User: The target is an RNA 2',3'-cyclic phosphodiesterase from Bacteroidota: MKRTFIAIPVAVSSEFYNFLSLLKEQLKGEAINWVDPSNLHLTVKFLGDTPDHLIAPVARLLGNTVSGFSQEQGWLRGLDYFSYKGNPSVLFARLEGLLLPEKIAAVLDAGLEELGFPMETRKFNAHLTLARIKFQKDKRGFSRLTDRYKEREIQPVSLEKVVFFESLLFPDGPVYKPITIVPLTSK

The starting 65-residue minibinder is: NDPEEALKFLESLVKRVKSGENGKTAAEIREFLAKYFFDDKSEIDAVKKFTDDEVIRLFKFYFLD

A model of the two together, with the target as the first chain:
Amino acid sequence: MKRTFIAIPVAVSSEFYNFLSLLKEQLKGEAINWVDPSNLHLTVKFLGDTPDHLIAPVARLLGNTVSGFSQEQGWLRGLDYFSYKGNPSVLFARLEGLLLPEKIAAVLDAGLEELGFPMETRKFNAHLTLARIKFQKDKRGFSRLTDRYKEREIQPVSLEKVVFFESLLFPDGPVYKPITIVPLTSK
Amino acid sequence: NDPEEALKFLESLVKRVKSGENGKTAAEIREFLAKYFFDDKSEIDAVKKFTDDEVIRLFKFYFLD
């Protein structure tokens, strides 16, 4: 049994680091687990606990699916958050101008259902998780912050590969280990 | 489970970890993570293999740093 997900790694630039520093300063009084920039990604499908015998079938499905798609350019724009039971839980930046992630997700979902994984019923939301907020002191602080930067253009992005990851839990946090890396074709 | 109960438990654990209290702190962190924080069996099983010091480090990663 492995904990797995399918994602597109997102490379970030000095524009992102500058914006991240601005956010960290404005939230420094809160208990926030910031994602290491080297781990930033757009999740295409979260599989969770995955039986070992399904690892190879999922990897083959990914390869077959991705081979039909080319690299795509878009932008990182706007700050928002997801809530759980009325509390902000995930701070994210939106990924815009991108059609590829939703198309890949839809094709994967059909093949993954045949392997026994539930189909996704929620609308696809291309986003880049920046931080996880487990418990917070000022619930209004996050909404004020995200309202301020709702339309902020941060940087261009390029989608270059789709990766099947194992998530390994260590005492210093999760580590993402590639199982299969599938490059998107250059145009 | 009850979010208010989970929050009270977490706040108690944060205070004890910050103070450097040893006692049964690691055992209670294991209980908190398994009952309130992790949903997937693979994560719960990974934590069972951690030493007490490693469990405290993981708690700091999620809630203090």
């Amino acid at each position: 049994m492995k904990r797995t997900f399918i994602a597109i790694p997102v490379a970030v630039s000095s524009e992102f680091y500058n914006f991240l520093s601005l956010l960290k300063e404005q939230l420094k009084g809160e208990a926030i687990n910031w994602v290491d920039p080297s781990n930033l990604h757009l999740t295409v499908k979260f599989l969770g606990d995955t039986p070992d015998h399904l690892i190879a079938p999922v990897a083959r499905l990914l390869g077959n699916t991705v081979s039909g798609f080319s690299q795509e350019q878009g932008w990182l724009r706007g700050l928002d958050y997801f809530s759980y039971k009325g509390n902000p839980s995930v701070l994210f930046a939106r990924l815009e101008g991108l059609l590829l992630p939703e198309k890949i997700a839809a094709v994967l979902d059909a093949g993954l259902e045949e392997l026994g994984f539930p189909m996704e019923t929620r609308k696809f939301n291309a986003h880049l998780t920046l931080a996880r907020i487990k418990f917070q002191k000022d619930k209004r602080g996050f909404s004020r912050l995200t309202d301020r930067y709702k339309e902020r253009e941060i940087q261009p992005v390029s989608l270059e590969k789709v990766v099947f990851f194992e998530s390994l839990l260590f005492p210093d946090g999760p580590v993402y280990k590639p199982i299969t890396i599938v490059p998107l074709t250059s145009k | 489970n009850d979010p208010e109960e989970a929050l009270k438990f977490l706040e108690s654990l944060v205070k004890r970890v910050k103070s450097g209290e040893n006692g049964k702190t690691a055992a209670e962190i294991r209980e908190f993570l398994a009952k309130y924080f992790f949903d997937d069996k693979s994560e719960i099983d990974a934590v069972k293999k951690f030493t007490d010091d490693e469990v405290i480090r993981l708690f700091k990663f999620y809630f203090l740093d």

Where does it sit?

Advisor: The site spans the target's Arg3 and Asp49, Gly29 to Asn33, Lys134 to Lys137, and Leu169 to Pro174. All structures and binding effects here are predictions, not measurements.

User: Each trial makes substitutions in the parent, the best binder so far. What's the predicted verdict on L7V/F32D?

Advisor: Unfavourable, with weaker binding. The binder's Leu7 in helix 1 and Phe32 in helix 2 both graze the target's Phe135, and neither replacement keeps a steady contact. A shorter side chain and a charged one probably cover that ring less well.

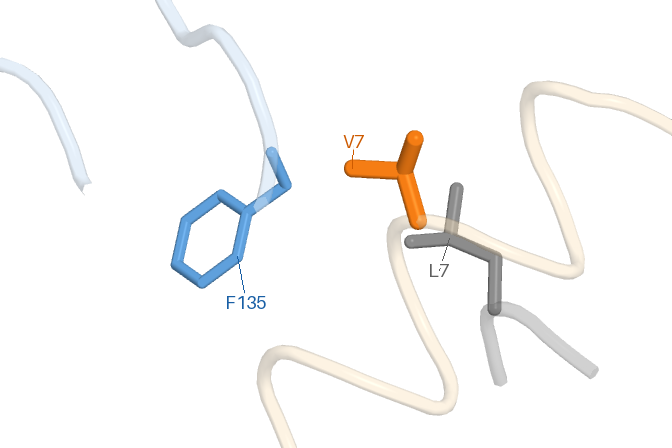
L7V beside the target's Phe135, with the old side chain gray, the new one orange and target residues blue. Only one of the repeated predictions is pictured each time, with dashes for its possible hydrogen bonds; a bond that most other predictions lack is treated as absent in the text.

User: Is F37D/L58K predicted to be the better binder?

Advisor: No, far worse, with no reliable pose. In the parent, Phe37 in helix 2 rests on the target's Lys134, while Leu58 in helix 4 lies against Leu169 and Pro171 and forms a backbone hydrogen bond with the proline. Charges plausibly suit these nonpolar contacts poorly.

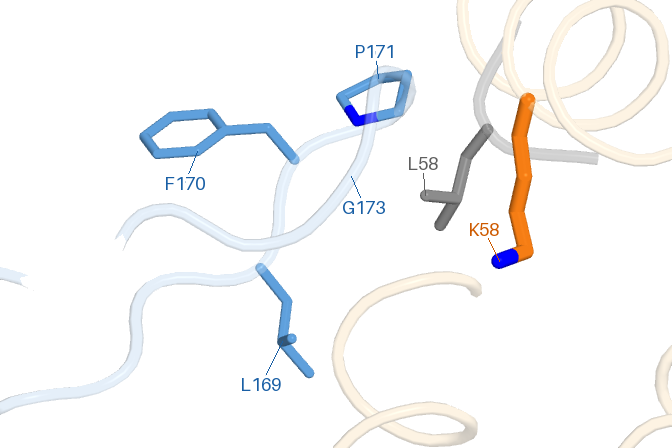
L58K near the target's Leu169, Phe170 and Pro171.

User: True or false: F38Y/A46I changes predicted binding very little.

Advisor: False; it deteriorates sharply. At loop position 38, tyrosine only brushes the target's Leu169, which phenylalanine lay against. Ile46 in helix 3 keeps alanine's contact with that leucine, but the binder's Leu58 loses its own, and Ser42 shifts its hydrogen bond from the target's Asp49 to Arg3. The added bulk may crowd this patch.

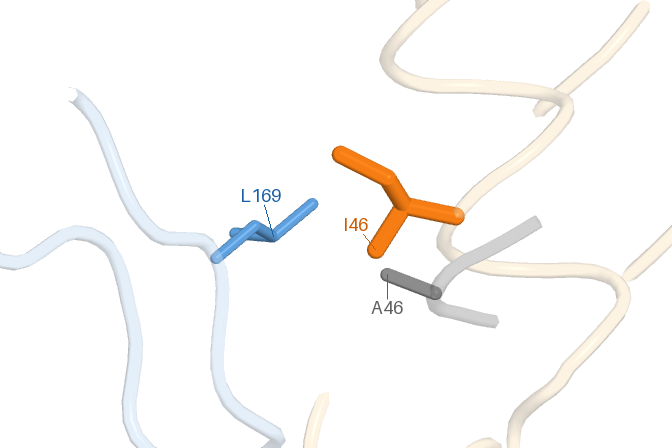
A46I beside the target's Leu169.

User: Is R57F/D65W expected to bind more strongly than the parent?

Advisor: No, much more weakly, and its placement is uncertain. The parent's Arg57 in helix 4 lies on the target's Pro171 and forms a salt bridge with Asp172, which phenylalanine cannot do. The terminal Asp65 only skims the target's Ile32, and tryptophan there may also contribute.

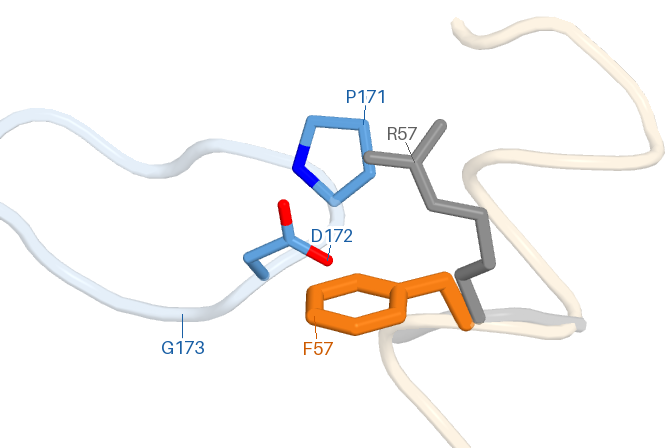
R57F overlaid on the parent's pose, near the target's Pro171 and Asp172.

User: What's the computed verdict on E54I/F63Q?

Advisor: Strongly unfavourable, again without a dependable pose. Both substitutions are in helix 4, where Glu54 meets the target's Pro171 and Phe63 meets Lys134. Losing an aromatic ring beside the lysine could matter, as could putting a branched hydrophobe at 54.

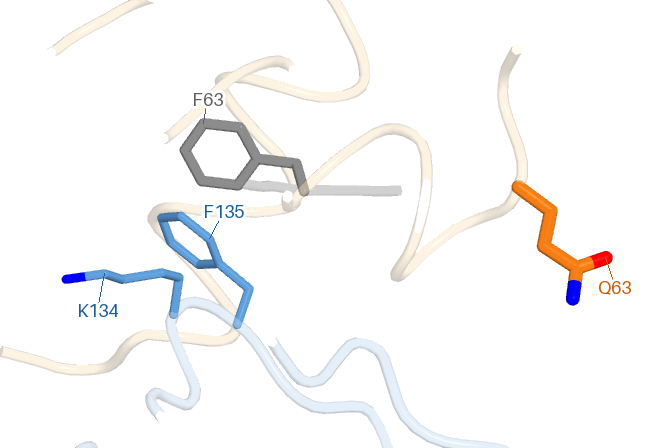
F63Q overlaid on the parent's pose, near the target's Lys134 and Phe135.

User: Is V47Y/F63Y predicted to bind better?

Advisor: No, far worse. Position 47 in helix 3 still grazes the target's Leu169, and position 63 still touches Lys134. The contacts don't explain the drop.

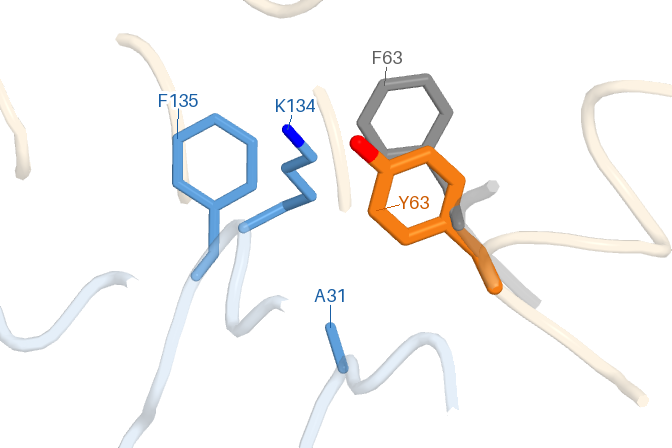
F63Y near the target's Ala31, Lys134 and Phe135.

User: True or false: F37W/D53E leaves modelled binding about the same.

Advisor: False; it improves, and this becomes the parent. Where the binder's Phe37 met only the target's Lys134, Trp37 also reaches Ala31, Ile32, Asn33 and Phe135, and hydrogen-bonds to Lys134 through the backbone. Position 53 in helix 4 has no steady contact either way, so the larger ring is the likelier cause. The gain comes despite the binder's Ser42 releasing the target's Asp49, and Glu43 releasing Arg3.

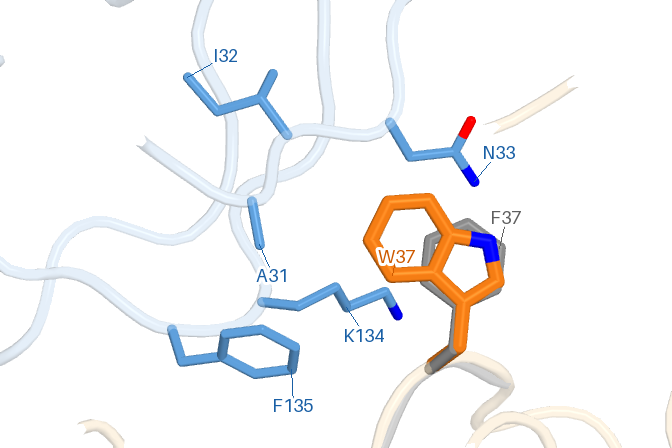
F37W, with the old binder overlaid on the new pose, among the target's Ala31 to Asn33, Lys134 and Phe135.

User: Is L7M/F38L a stronger predicted binder than this parent?

Advisor: Yes, stronger, and both substitutions carry forward. Met7 keeps leucine's contacts with the target's Phe135 and Lys137 and adds Glu30 and Ala31, probably helped by its longer, flexible chain. The binder's Leu10 also settles against Phe135. Leu38 and Ala46 largely let go of the target's Leu169, so those contacts appear dispensable.

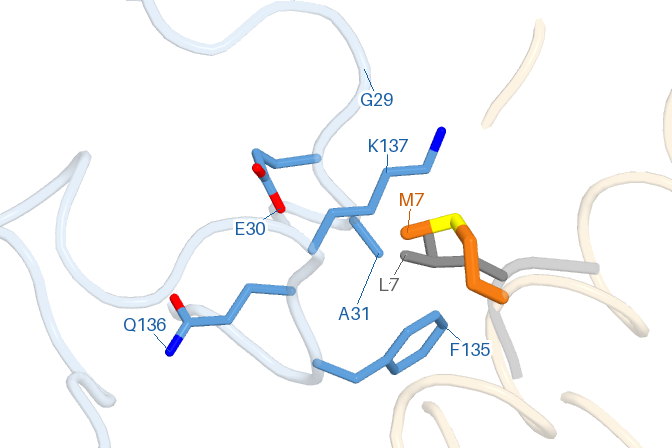
L7M among the target's Glu30, Ala31, Phe135 and Lys137.

User: What's the predicted verdict on W37F/F61Y?

Advisor: Very unfavourable, with much weaker binding. Phe37 holds none of tryptophan's contacts steadily, and the binder's Met7 loses the target's Glu30. Tyr61 in helix 4 lies along the target's Asp172, Gly173 and Pro174 just as phenylalanine did, which casts more suspicion on position 37.

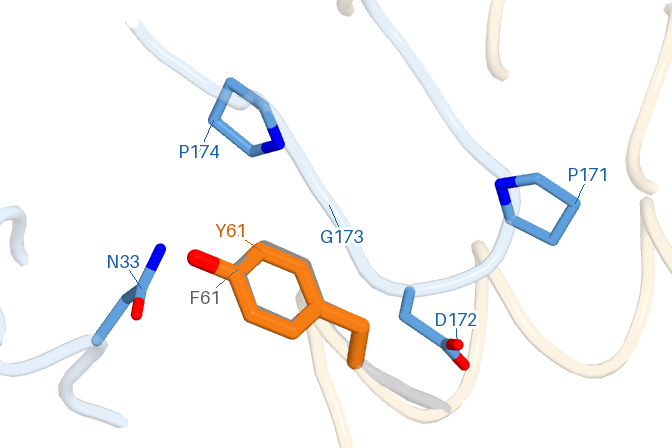
F61Y, with the old binder overlaid on the new pose, beside the target's Asp172, Gly173 and Pro174.

User: Does Y36E/E43I come out as the better binder?

Advisor: No, it's predicted to be worse. Tyr36 in helix 2 rests against the target's Phe135, whereas glutamate only grazes it and Lys134. Ile43 in helix 3 keeps its contact with the target's Leu169 and gains Arg3, which the binder's Ser42 loses. The missing aromatic contact may be the main cost.

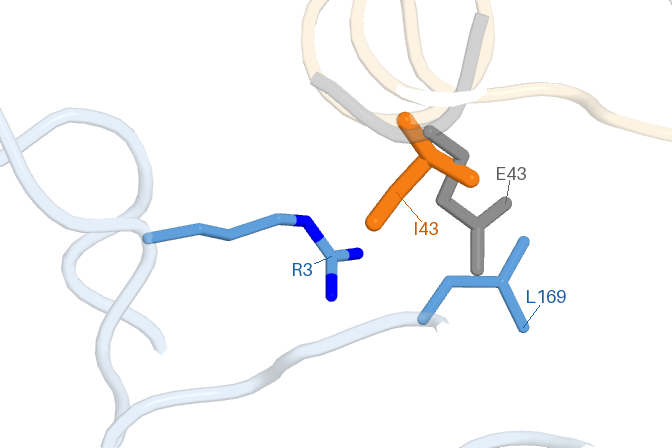
E43I near the target's Arg3 and Leu169.

User: True or false: E54Q/R57K hardly changes expected binding.

Advisor: True, and the parent stays. Both replacements still touch the target's Pro171, and Lys57 preserves the salt bridge to Asp172. Similar side chains seem to do the same job, with no need for a negative charge at 54.

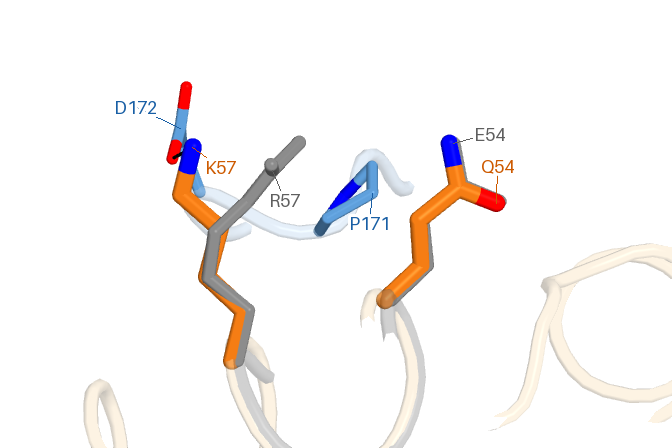
E54Q/R57K beside the target's Pro171 and Asp172.

User: Is E11Y/L58H modelled as stronger than the parent?

Advisor: No, weaker. In helix 1, Glu11's salt bridge with the target's Lys137 becomes a hydrogen bond from tyrosine. His58 still meets the target's Leu169 and Pro171 and hydrogen-bonds to the backbone of Phe170 and Pro171. However, the binder's Arg57 loses Pro171 and Met7 loses Glu30. The new bonds apparently don't repay these losses.

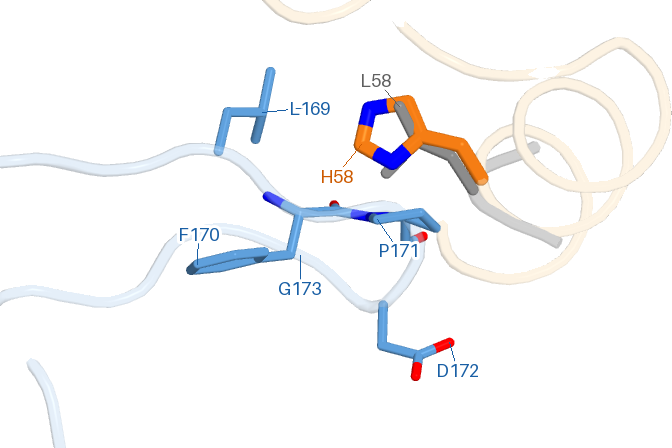
L58H beside the target's Leu169, Phe170 and Pro171.

User: What's the computed verdict on L10F/R57A?

Advisor: Unfavourable by a wide margin. Phe10 in helix 1 adds the target's Ala31 to its Phe135 contact, but Ala57 forfeits the Asp172 salt bridge and scarcely reaches Pro171. The binder's Trp37 also loses its hydrogen bond to Lys134. Both the missing charge and crowding by the new ring are plausible causes.

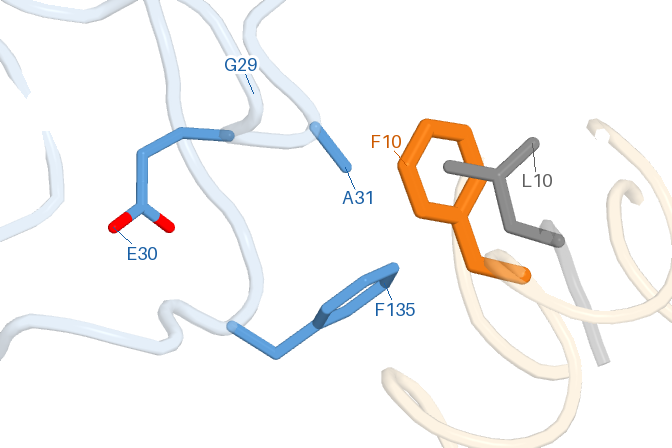
L10F near the target's Ala31 and Phe135.

User: Is S42D/F61Y predicted to be the better binder?

Advisor: No, comparable. Asp42 in helix 3 still touches the target's Arg3 but sits near the like-charged Asp49, so attraction and repulsion may cancel. Tyr61 again keeps phenylalanine's contacts. Its apparent tolerance here further implicates W37F in the earlier W37F/F61Y result.

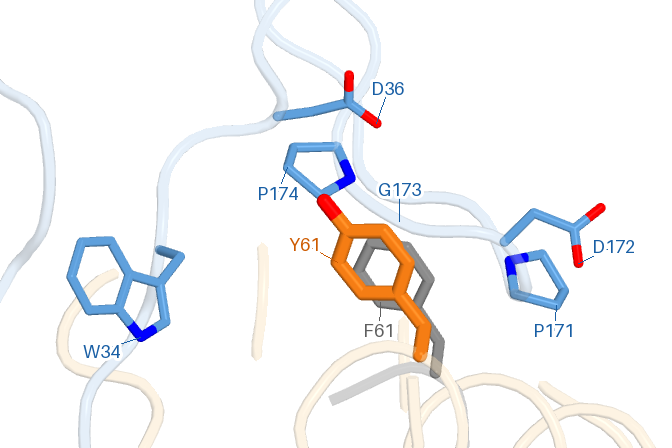
F61Y alongside the target's Pro171 to Pro174.

User: True or false: D39W/E54L has little effect on predicted binding.

Advisor: False; it deteriorates greatly, and no trustworthy pose emerges. The binder's loop residue Asp39 forms a salt bridge with the target's Lys134, which tryptophan cannot replace. Leu54, like isoleucine earlier, puts a hydrophobe where glutamate met the target's Pro171. Neither trial isolates that position.

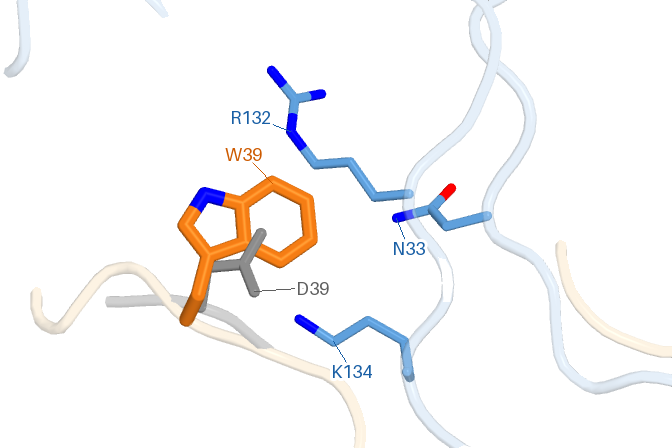
D39W overlaid on the parent's pose, near the target's Asn33, Arg132 and Lys134.

User: Is E21G/W37F expected to bind more strongly?

Advisor: No, far more weakly. Loop position 21 has no steady target contact before or after. Phe37 retains the target's Asn33 and Lys134, including the hydrogen bond, but misses Ala31 and Ile32. This again suggests that tryptophan's breadth matters, although glycine could also loosen the binder.

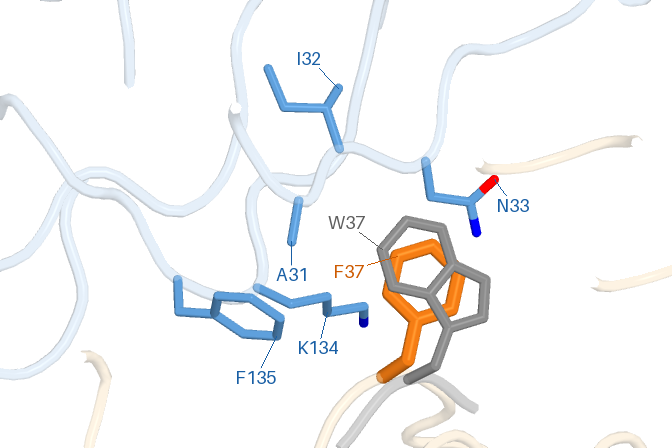
W37F among the target's Ala31, Ile32, Asn33 and Lys134.

User: What's the predicted verdict on M7F/D40E?

Advisor: Neutral, so the parent stays. Phe7 keeps methionine's contacts and adds the target's Gln136, while Glu40 in the loop preserves aspartate's salt bridge with the target's Arg3. Both positions seem to accept a larger side chain of similar character.

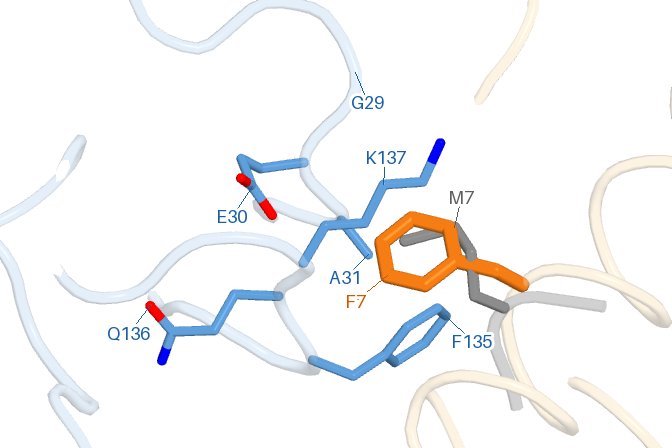
M7F among the target's Glu30, Ala31 and Phe135 to Lys137.

User: Which design is best overall, and what does this target want?

Advisor: The design carrying L7M/F37W/F38L/D53E has a confidently modelled interface and is predicted to bind far better than the start: NDPEEAMKFLESLVKRVKSGENGKTAAEIREFLAKYWLDDKSEIDAVKKFTDEEVIRLFKFYFLD

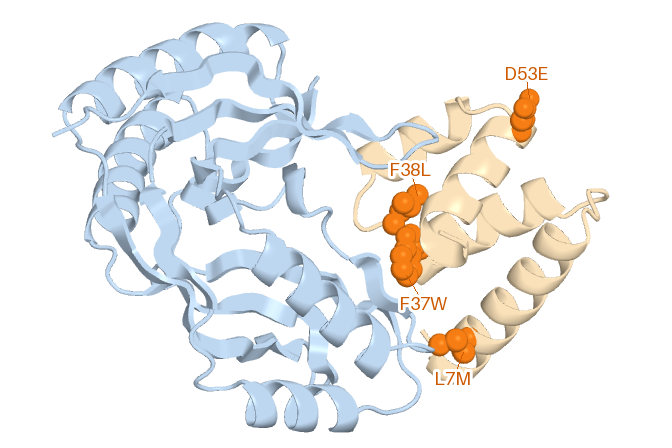
The final complex, with the target pale blue, the binder pale orange and side chains that differ from the start as orange spheres.

Substitutions come in pairs, so individual roles are inferred. The predictions favour tryptophan at binder position 37, spanning the target's Ala31 to Asn33 and Lys134. Around the target's Phe135, they favour methionine or phenylalanine at 7, with Leu10, Phe32 and Tyr36 retained. Along the target's Leu169 to Pro174, they favour leucine at 58, phenylalanine or tyrosine at 61, and glutamate or glutamine at 54.

They also favour complementary charges: arginine or lysine at binder position 57 for the target's Asp172, and acidic residues at 11, 39 and 40 for Lys137, Lys134 and Arg3, respectively. They argue against shrinking Trp37, replacing Phe63, putting charges into the nonpolar contacts, trading salt bridges for hydrophobes, or adding bulk at 46 and 47 beside the target's Leu169.